# A nanobody for a DUF4440 domain-containing protein

The target is a DUF4440 domain-containing protein from Actinomycetes.

Target sequence: MSDSDLQEIRDVVARIEHAQHGELVEEFVSLFRADAVWTTGHGKRLYGRDAIAEFTAGVLPGSTAEGTATYEVDRVLFLRPDVAAVTVRQQYRSRSGAETAAGAPMYVMTKEDGRWLLAANQNTIVVGSA

Starting nanobody, the first baseline, with residues numbered sequentially: QVQLVETGGGLVQAGGSLRLSCATSGFSIKFYYPGWYRQAPGKERELVASIDSDGNTDYADSVKGRFTISRDNAKNTISLEMNSLKPDDTAVYYCNISLEDFYRSSNWGQGTQVTVSS

Computed backbone of the complex, before any changes:
């Protein structure tokens, strides 16, 4: 791993947040490998970027009407120089700024042709968070 | 703006049937996880039935075999068919739509009263 790899990984997480705040469907989907898997907060598996794109297009537009989430990298575990497990702290807030929920997702990322991409996303809600 | 409106409640004799409908607007329900909840006077609101994006359903033990949840993504509606109604089913029934991705949201309708007389 390198300092450049760490910064690129943090940049991917920052782009997730940016895309969520701007409701940027194409930007969000572009962060995934073609064969990526997303496990949603309700446990639904979305296999492949096409399924992720369909889900994102159906959910992300209009999503900021109720509030947004911040995404903060917690830890980066390099499994190999080009494979990382990334833990993230999510804090959901209403439009008034009140904390409404928390998440603790895990992202698996791989470096493909010099670019870090999401290979698997496991969304996880923190029970009792508000 | 997301809106949920329940209809179909009313007064019914024990053993009877009702069909509740939840009209949703402001979003597509295709990827959301709707549920029906109920709240009797003096009690906590409880989950009655839920349906996921693949059509898999889950029910409270007290209503299994009597209630059926369904969804119509084209009409943006969620329905609850209630058969073999009992006085204990008397409550205000609410539809709810939740999402745990991108944002965490729990949206409730105004509710519809179901009263089952013995």
């Amino acid at each position: 791993m390198s300092d450049s790899d760490l910064q690129e990984i943090r940049d991917v997480v920052a782009r997730i947040e940016h895309a969520q705040h701007g409701e940027l469907v194409e930007e969000f989907v572009s962060l995934f490998r073609a064969d990526a898997v997303w496990t949603t907060g309700h446990g639904k598996r979305l296999y492949g970027r096409d399924a992720i794109a369909e889900f994102t297009a159906g959910v992300l537009p209009g999503s900021t009407a109720e509030g947004t989430a911040t995404y903060e990298v917690d830890r980066v575990l390099f499994l190999r120089p080009d494979v990382a497990a990334v833990t993230v702290r999510q804090q959901y807030r209403s439009r008034s700024g009140a904390e409404t929920a928390a998440g603790a997702p895990m992202y698996v990322m791989t470096k493909e042709d010099g670019r870090w991409l999401l290979a698997a996303n496991q969304n996880t809600i923190v029970v009792g968070s508000a | 703006q997301v809106q949920l409106v329940e209809t179909g409640g009313g007064l019914v004799q024990a053993g009877g049937s009702l069909r509740l409908s939840c009209a949703t607007s402001g979003f597509s329900i295709k990827f959301y996880y709707p549920g029906w909840y109920r709240q009797a006077p003096g009690k906590e609101r409880e989950l009655v039935a839920s349906i996921d994006s693949d059509g898999n359903t889950d029910y409270a033990d007290s209503v299994k075999g009597r209630f059926t949840i369904s969804r119509d993504n084209a009409k943006n509606t969620i329905s609850l068919e209630m058969n073999s109604l009992k006085p204990d089913d008397t409550a205000v029934y609410y539809c709810n739509i939740s999402l745990e991705d991108f944002y965490r949201s729990s949206n409730w309708g105004q509710g519809t009263q179901v009263t089952v007389s013995s």

Structures and outcomes alike are computed rather than measured, so an experiment could show binding that differs from what is described here.

## 1. p.Phe31Val/p.Arg104Leu

What happens when Phe31 in CDR1 becomes valine and Arg104 in CDR3 becomes leucine?

Result: The pair is a poorer predicted binder, so the baseline stays. Phe31 lies against the target's Glu54, Phe55, Gly58 and Val59, while Arg104 only grazes Tyr92 and Ala101. The variant has no reliable modelled placement, so its new contacts are unknown. One possible reason is that valine is smaller than phenylalanine and lacks its ring, leaving less to cover that patch.

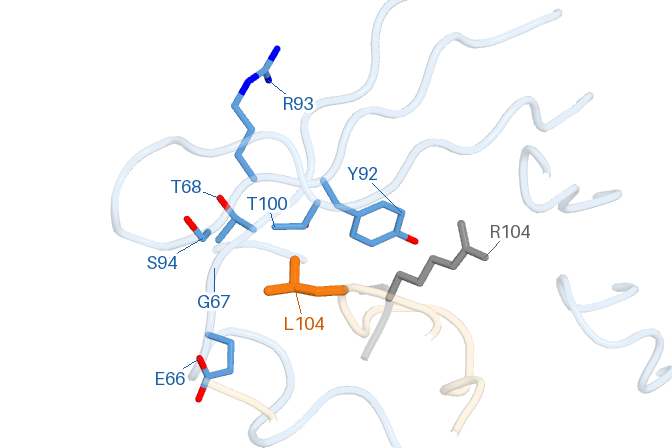
Close-up of p.Arg104Leu, with the old side chain in gray, the new one in orange and target residues including Tyr92, Thr100 and Glu66 in blue. Each close-up shows one of several predicted models, with close polar atoms joined by dashes; some don't hold up in repeat predictions, and the text doesn't count them.

## 2. p.Tyr33His/p.Phe102Gln

How does the baseline respond to histidine at CDR1 position 33 and glutamine at CDR3 position 102?

Result: Predicted binding is diminished, and the edits are not kept. Tyr33 rests on the target's His42. Phe102 sits among Gln20, Phe28, Trp38, Phe55, Thr56, Val59 and Leu60, and its backbone hydrogen-bonds to Gln20. Neither replacement can be placed with confidence. Glutamine is polar, which may suit these mostly nonpolar neighbours less well than phenylalanine does.

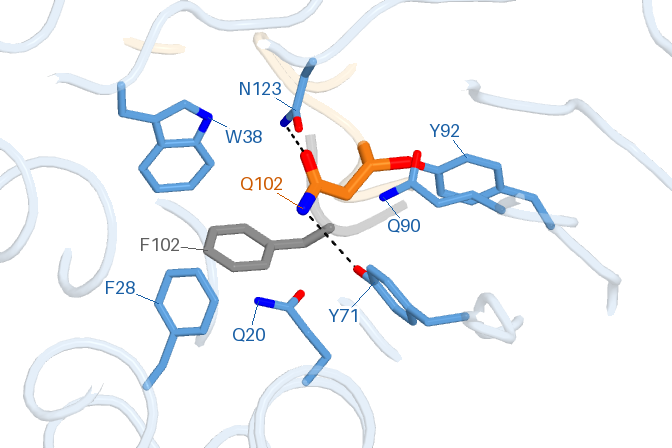
Close-up of p.Phe102Gln, with target residues including Gln20, Phe28, Trp38 and Tyr92.

## 3. p.Phe31Thr/p.Phe102Lys

Can threonine in CDR1 and lysine in CDR3 stand in for two phenylalanines?

Result: The modelled interface deteriorates sharply, and the baseline is unchanged. Both edits remove aromatic rings, one from the patch around the target's Glu54, Phe55, Gly58 and Val59, the other from the cluster around Phe28 and Trp38. Again the model offers no dependable pose. A charged lysine is probably a poor match for that largely nonpolar cluster, though the threonine may contribute too.

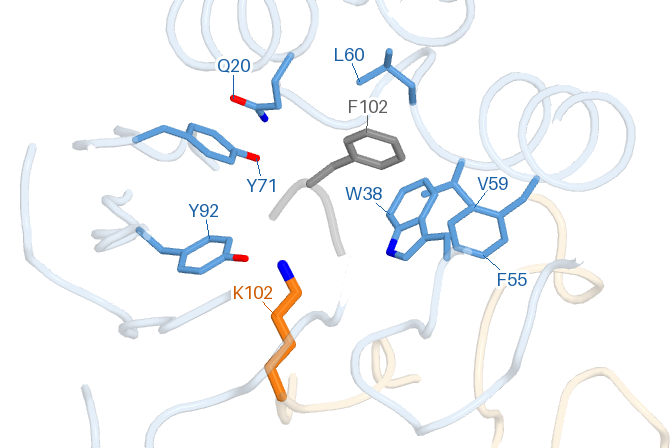
Close-up of p.Phe102Lys, the variant laid onto the earlier design's pose, with target residues including Trp38, Phe55, Val59 and Leu60.

## 4. p.Leu99Arg/p.Glu100Ile

What do arginine at position 99 and isoleucine at position 100, both in CDR3, do to the baseline?

Result: This is a better predicted binder and becomes the new baseline. Leu99 touches the target's Val59, whereas Arg99 makes only slight contact with His42. Ile100 keeps the neighbours of Glu100: Gly41, His42 and Ile125. Elsewhere, Ser98 gives up its hydrogen bond to His42, and Phe102 its contact with Phe55. A nonpolar side chain beside Ile125 may be preferable to a charged one, but the pair does not show which edit helps.

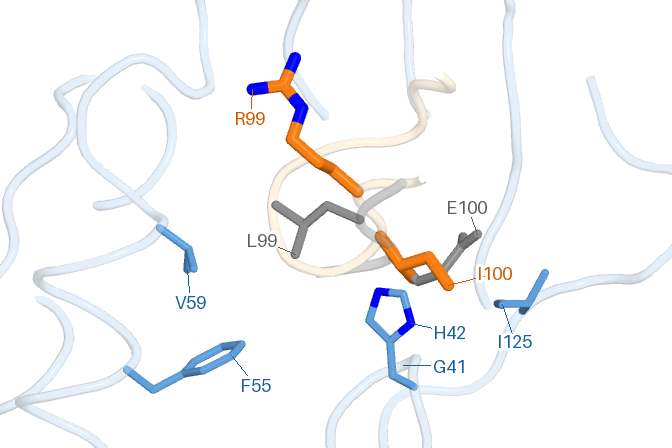
Close-up of p.Leu99Arg/p.Glu100Ile, with target residues Gly41, His42, Phe55, Val59 and Ile125.

## 5. p.Ser53Asn/p.Phe102Tyr

Does the baseline accept asparagine at CDR2 position 53 together with tyrosine at CDR3 position 102?

Result: Predicted binding drops by a large margin, and neither edit is carried forward. Ser53 has only a marginal contact with the target's Lys44, while Phe102 still fills its cluster of Gln20, Phe28, Trp38, Thr56, Val59 and Leu60. No trustworthy pose shows where the new side chains go. Tyrosine keeps the ring but adds a polar hydroxyl, which may be unwelcome among these mostly nonpolar residues.

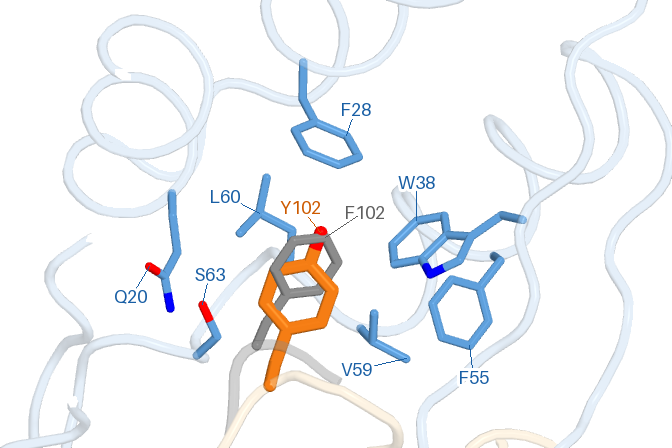
Close-up of p.Phe102Tyr, with target residues including Phe28, Trp38, Phe55 and Leu60.

## 6. p.Arg99Leu/p.Tyr103Met

What follows when position 99 returns to its starting leucine and Tyr103, also in CDR3, becomes methionine?

Result: The modelled interface improves, and this design becomes the baseline. The pose shifts. Leu99 now meets the target's Phe55 and Val59. Tyr103 hydrogen-bonds through its side chain to the backbone of Val59 and Ser63; Met103 instead contacts Tyr92 and Ala101. New hydrogen bonds link the backbone of Ile100 to His42, Asp101 to Trp38, and the side chain of Arg104 to the backbone of Val59, while Phe102 loses its backbone bond to Gln20. Nonpolar leucine plausibly suits Val59 better than arginine, but the edits are not separated.

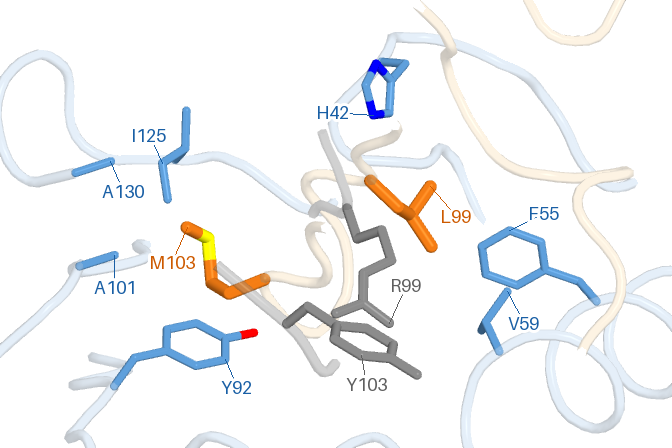
Close-up of p.Arg99Leu/p.Tyr103Met, with target residues including His42, Phe55, Val59, Tyr92 and Ala101.

## 7. p.Tyr32Lys/p.Met103Glu

How does the baseline fare with lysine at CDR1 position 32 and glutamate at CDR3 position 103?

Result: It becomes a far poorer predicted binder, so both edits are dropped. Tyr32 contacts the target's Val59, and Met103 lies against Tyr92 and Ala101. The variant's pose is too uncertain to show replacement contacts. Each edit puts a charge where an uncharged side chain meets largely nonpolar surroundings, a likely but unproven cause.

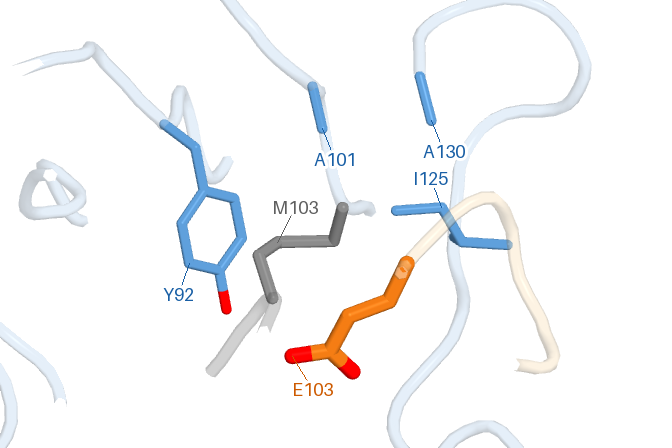
Close-up of p.Met103Glu, the variant laid onto the earlier design's pose, with target residues Tyr92, Ala101, Ile125 and Ala130.

## 8. p.Met103Phe/p.Arg104Ile

What do phenylalanine at 103 and isoleucine at 104, neighbours in CDR3, change?

Result: Predicted binding is weaker, and the baseline holds. Phe103 moves to the target's Val59, Ser63, Glu66 and Gly67, while Ile104 takes over the contacts with Tyr92 and Ala101. Arg104's side-chain hydrogen bonds to the backbone of Val59 and Pro61 are gone, as is Asp101's bond to Trp38. Isoleucine's side chain cannot form hydrogen bonds, which may outweigh the added contacts.

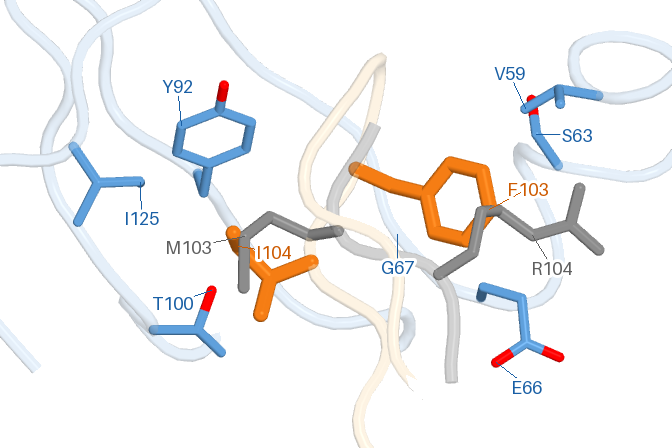
Close-up of p.Met103Phe/p.Arg104Ile, with target residues including Val59, Glu66, Tyr92 and Thr100.

## 9. p.Met103Phe/p.Arg104Tyr

And if the same phenylalanine at 103 is joined by tyrosine at 104?

Result: This too is a poorer predicted binder, and the baseline remains in place. Phe103 again reaches the target's Val59, Ser63, Glu66 and Gly67. Tyr104 touches Tyr92, Thr100, Ala101 and Ala130, but Arg104's bonds to the backbone of Val59 and Pro61 disappear, along with the backbone bond from Ile100 to His42. Lost hydrogen bonding may again matter more than extra contact, though p.Met103Phe is common to both rounds and could be responsible.

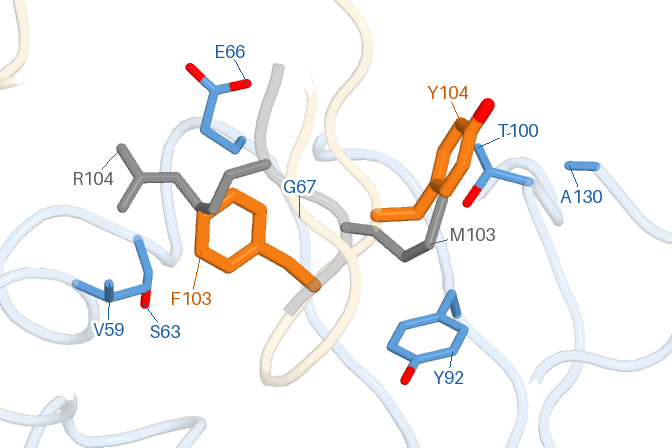
Close-up of p.Met103Phe/p.Arg104Tyr, with target residues including Val59, Glu66, Tyr92 and Ala130.

## 10. p.Phe31Ile/p.Tyr32Asn

Can two adjacent CDR1 aromatics give way to isoleucine and asparagine?

Result: The predicted decline is large, and the edits are set aside. Phe31 covers the target's Glu54, Phe55, Gly58 and Val59, with Tyr32 also touching Val59. No reliable placement is available for the new pair. Losing both aromatic rings could leave this patch less well covered.

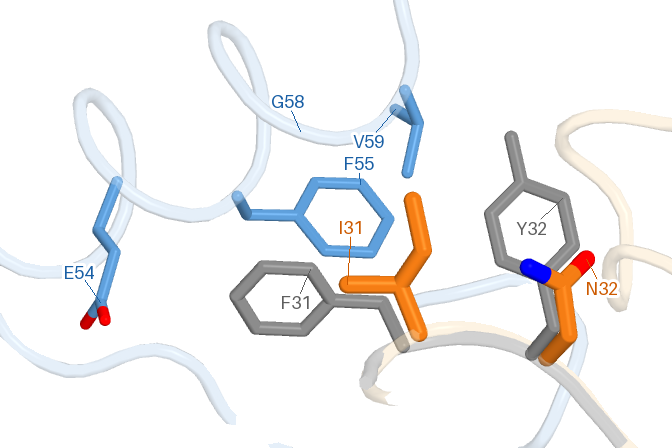
Close-up of p.Phe31Ile/p.Tyr32Asn, the variant laid onto the earlier design's pose, with target residues Glu54, Phe55, Gly58 and Val59.

## 11. p.Ile100Gln/p.Phe102Ser

What is the effect of glutamine at 100 and serine at 102, both in CDR3?

Result: Predicted binding is greatly diminished, leaving the baseline as it is. Ile100 contacts the target's Gly41 and His42, and its backbone hydrogen-bonds to His42. Phe102 occupies the cluster of Gln20, Phe28, Trp38, Val59 and Leu60. The variant's own contacts cannot be modelled with confidence. Serine is small and polar, so it probably fills little of the space phenylalanine occupies.

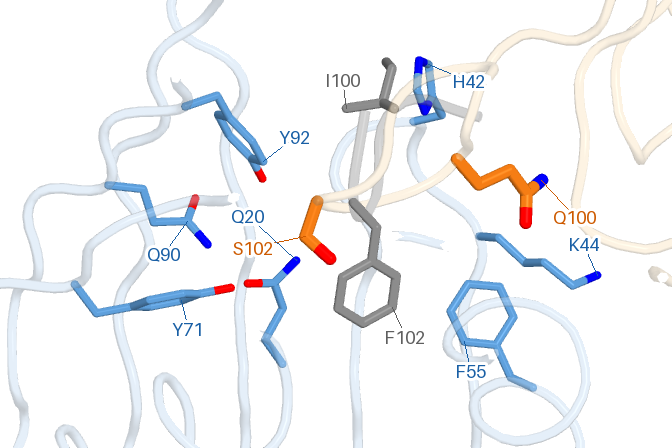
Close-up of p.Ile100Gln/p.Phe102Ser, with target residues including Gln20, His42, Phe55 and Tyr92.

## 12. p.Phe31Trp/p.Asn107Arg

What do tryptophan at CDR1 position 31 and arginine at CDR3 position 107 bring?

Result: The combination is predicted to boost binding and becomes the new baseline. Trp31 keeps all of Phe31's contacts, with the target's Glu54, Phe55, Gly58 and Val59, and adds Lys44. Asn107 only brushes Glu66; Arg107 forms a salt bridge with it. Some contacts are traded elsewhere, with Ile100 gaining Tyr92 and Ile125 but losing Gly41. Tryptophan's larger surface and arginine's opposite charge to Glu66 are both plausible contributors, and their shares remain unknown.

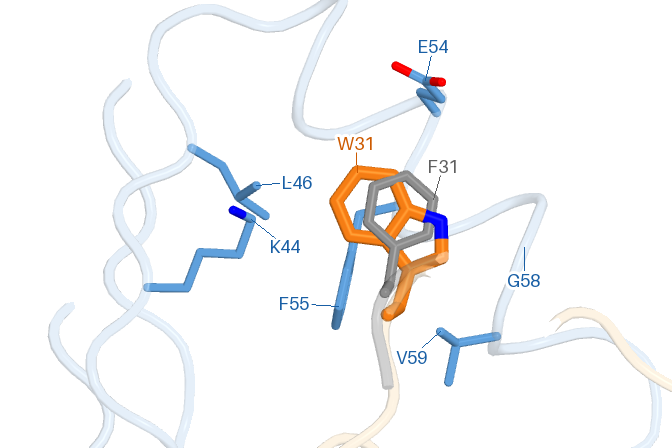
Close-up of p.Phe31Trp, with target residues including Lys44, Glu54, Phe55 and Val59.

## 13. p.Leu99Gln/p.Met103Leu

How do glutamine at 99 and leucine at 103 affect the CDR3 contacts?

Result: The design becomes a much poorer predicted binder, and the baseline stands. Gln99 keeps contact with the target's Val59 and adds a hydrogen bond to His42. Leu103 retains Ser63 but loses Gly67, and the backbone of Ile100 no longer bonds to His42. Polar glutamine may suit Val59 less than leucine does, yet these modest changes do not explain so large a decline.

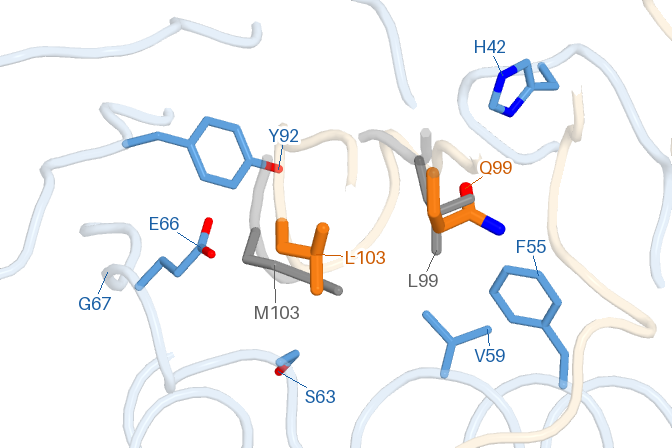
Close-up of p.Leu99Gln/p.Met103Leu, with target residues including His42, Val59, Ser63 and Gly67.

## 14. p.Tyr33Glu/p.Phe102Tyr

What if CDR1 position 33 becomes glutamate while tyrosine is tried again at 102?

Result: The modelled interface is far worse, and neither edit is adopted. Glu33 has little left of Tyr33's contact with the target's His42. Tyr102 preserves every contact of Phe102 and adds hydrogen bonds to Gln20, through its backbone, and to Thr56. Trp31, however, loses Gly58 and Val59, and Leu99 loses Val59. The contacts at 102 itself do not account for the drop; an added hydroxyl in mostly nonpolar surroundings may carry a cost they do not reveal.

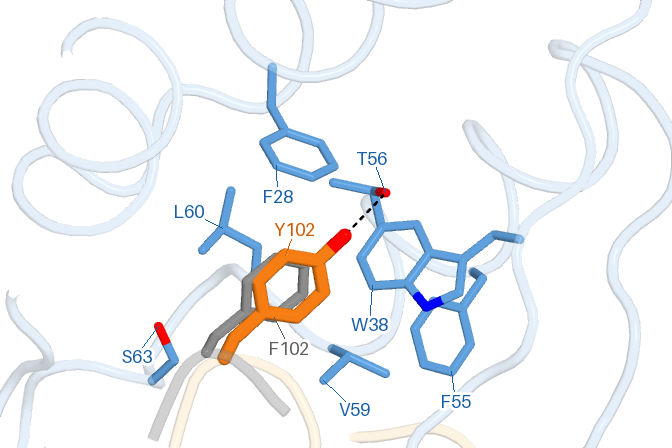
Close-up of p.Phe102Tyr, with target residues including Phe28, Trp38, Thr56 and Leu60.

## 15. p.Leu99Ile/p.Ser105Tyr

Can isoleucine replace leucine at 99 while tyrosine replaces serine at 105, all within CDR3?

Result: Predicted binding falls steeply, so the baseline is retained. Ile99 still touches the target's Val59 and gains Phe55. Ser105 hydrogen-bonds to Glu66, but Tyr105 merely lies against it. Losing that polar link to an acidic residue may hurt, although the contacts do not fully explain the scale of the change.

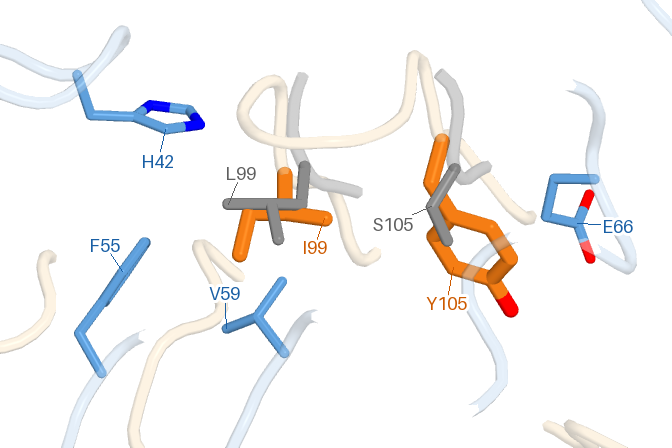
Close-up of p.Leu99Ile/p.Ser105Tyr, with target residues His42, Phe55, Val59 and Glu66.

## 16. p.Trp31Phe/p.Ser105Arg

What happens when position 31 returns to phenylalanine and Ser105 becomes arginine?

Result: This is a poorer predicted binder, and the baseline is unchanged. Phe31 keeps the target's Glu54, Phe55, Gly58 and Val59 but loses Lys44. Arg105 gives up the hydrogen bond to Glu66, its side chain bonding instead to the backbone of Val59. The smaller ring at 31 offers less surface, one likely factor alongside the change at 105.

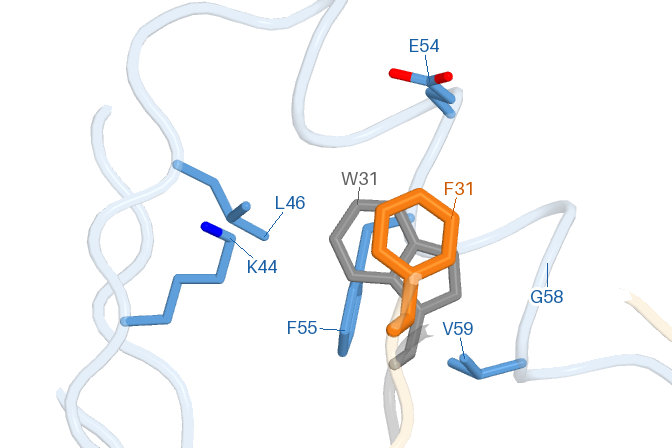
Close-up of p.Trp31Phe, with target residues including Lys44, Glu54, Phe55 and Val59.

## Which design stands at the end?

The overall best is the baseline set in round 12. It differs from the start by p.Phe31Trp/p.Glu100Ile/p.Tyr103Met/p.Asn107Arg and is a far better predicted binder.

Final sequence: QVQLVETGGGLVQAGGSLRLSCATSGFSIKWYYPGWYRQAPGKERELVASIDSDGNTDYADSVKGRFTISRDNAKNTISLEMNSLKPDDTAVYYCNISLIDFMRSSRWGQGTQVTVSS

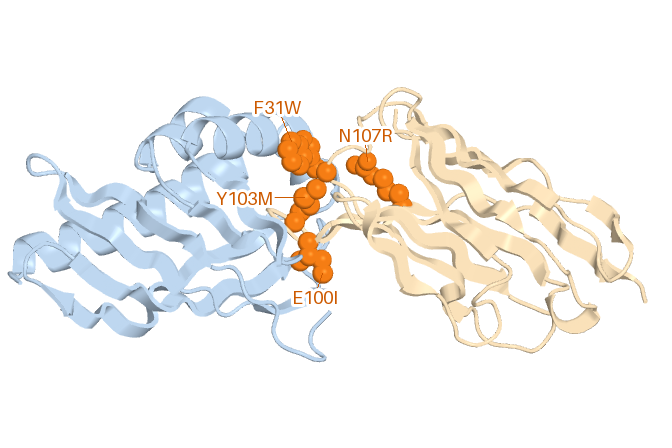
The whole final complex, with the target in pale blue, the binder in pale orange and the side chains that differ from the start as orange spheres.

## What does this target want from a binder?

The predictions favor phenylalanine at binder position 102, set among the target's Phe28, Trp38, Phe55, Val59 and Leu60. Glutamine, lysine, serine and tyrosine there all accompany declines, though always with a second edit.

Position 31 appears to want a large aromatic, tryptophan above phenylalanine, over the target's Glu54, Phe55, Gly58 and Val59. Smaller valine, threonine and isoleucine all appear in poorer designs. Tyrosines 32 and 33 also look worth keeping.

In CDR3, the predictions favor leucine at 99 near Val59, isoleucine rather than glutamate at 100, and methionine at 103. Arginine at 99 does appear in one improved pair, so the case for leucine is not clean. Arg104 seems worth keeping, since leucine, isoleucine and tyrosine there all come with poorer predictions.

Near the target's acidic Glu66, Ser105 and Arg107 offer a hydrogen bond and a salt bridge. The final model also pairs Lys30 with Glu54 and Asp54 with Lys44, while Asp101 bonds to Asn123 and the backbone of Gly41; no round tests these three residues.

What to avoid, on these predictions, is polar or charged side chains at 102, small ones at 31, and glutamate at 103. Because every round pairs two edits, these remain leanings rather than proven rules.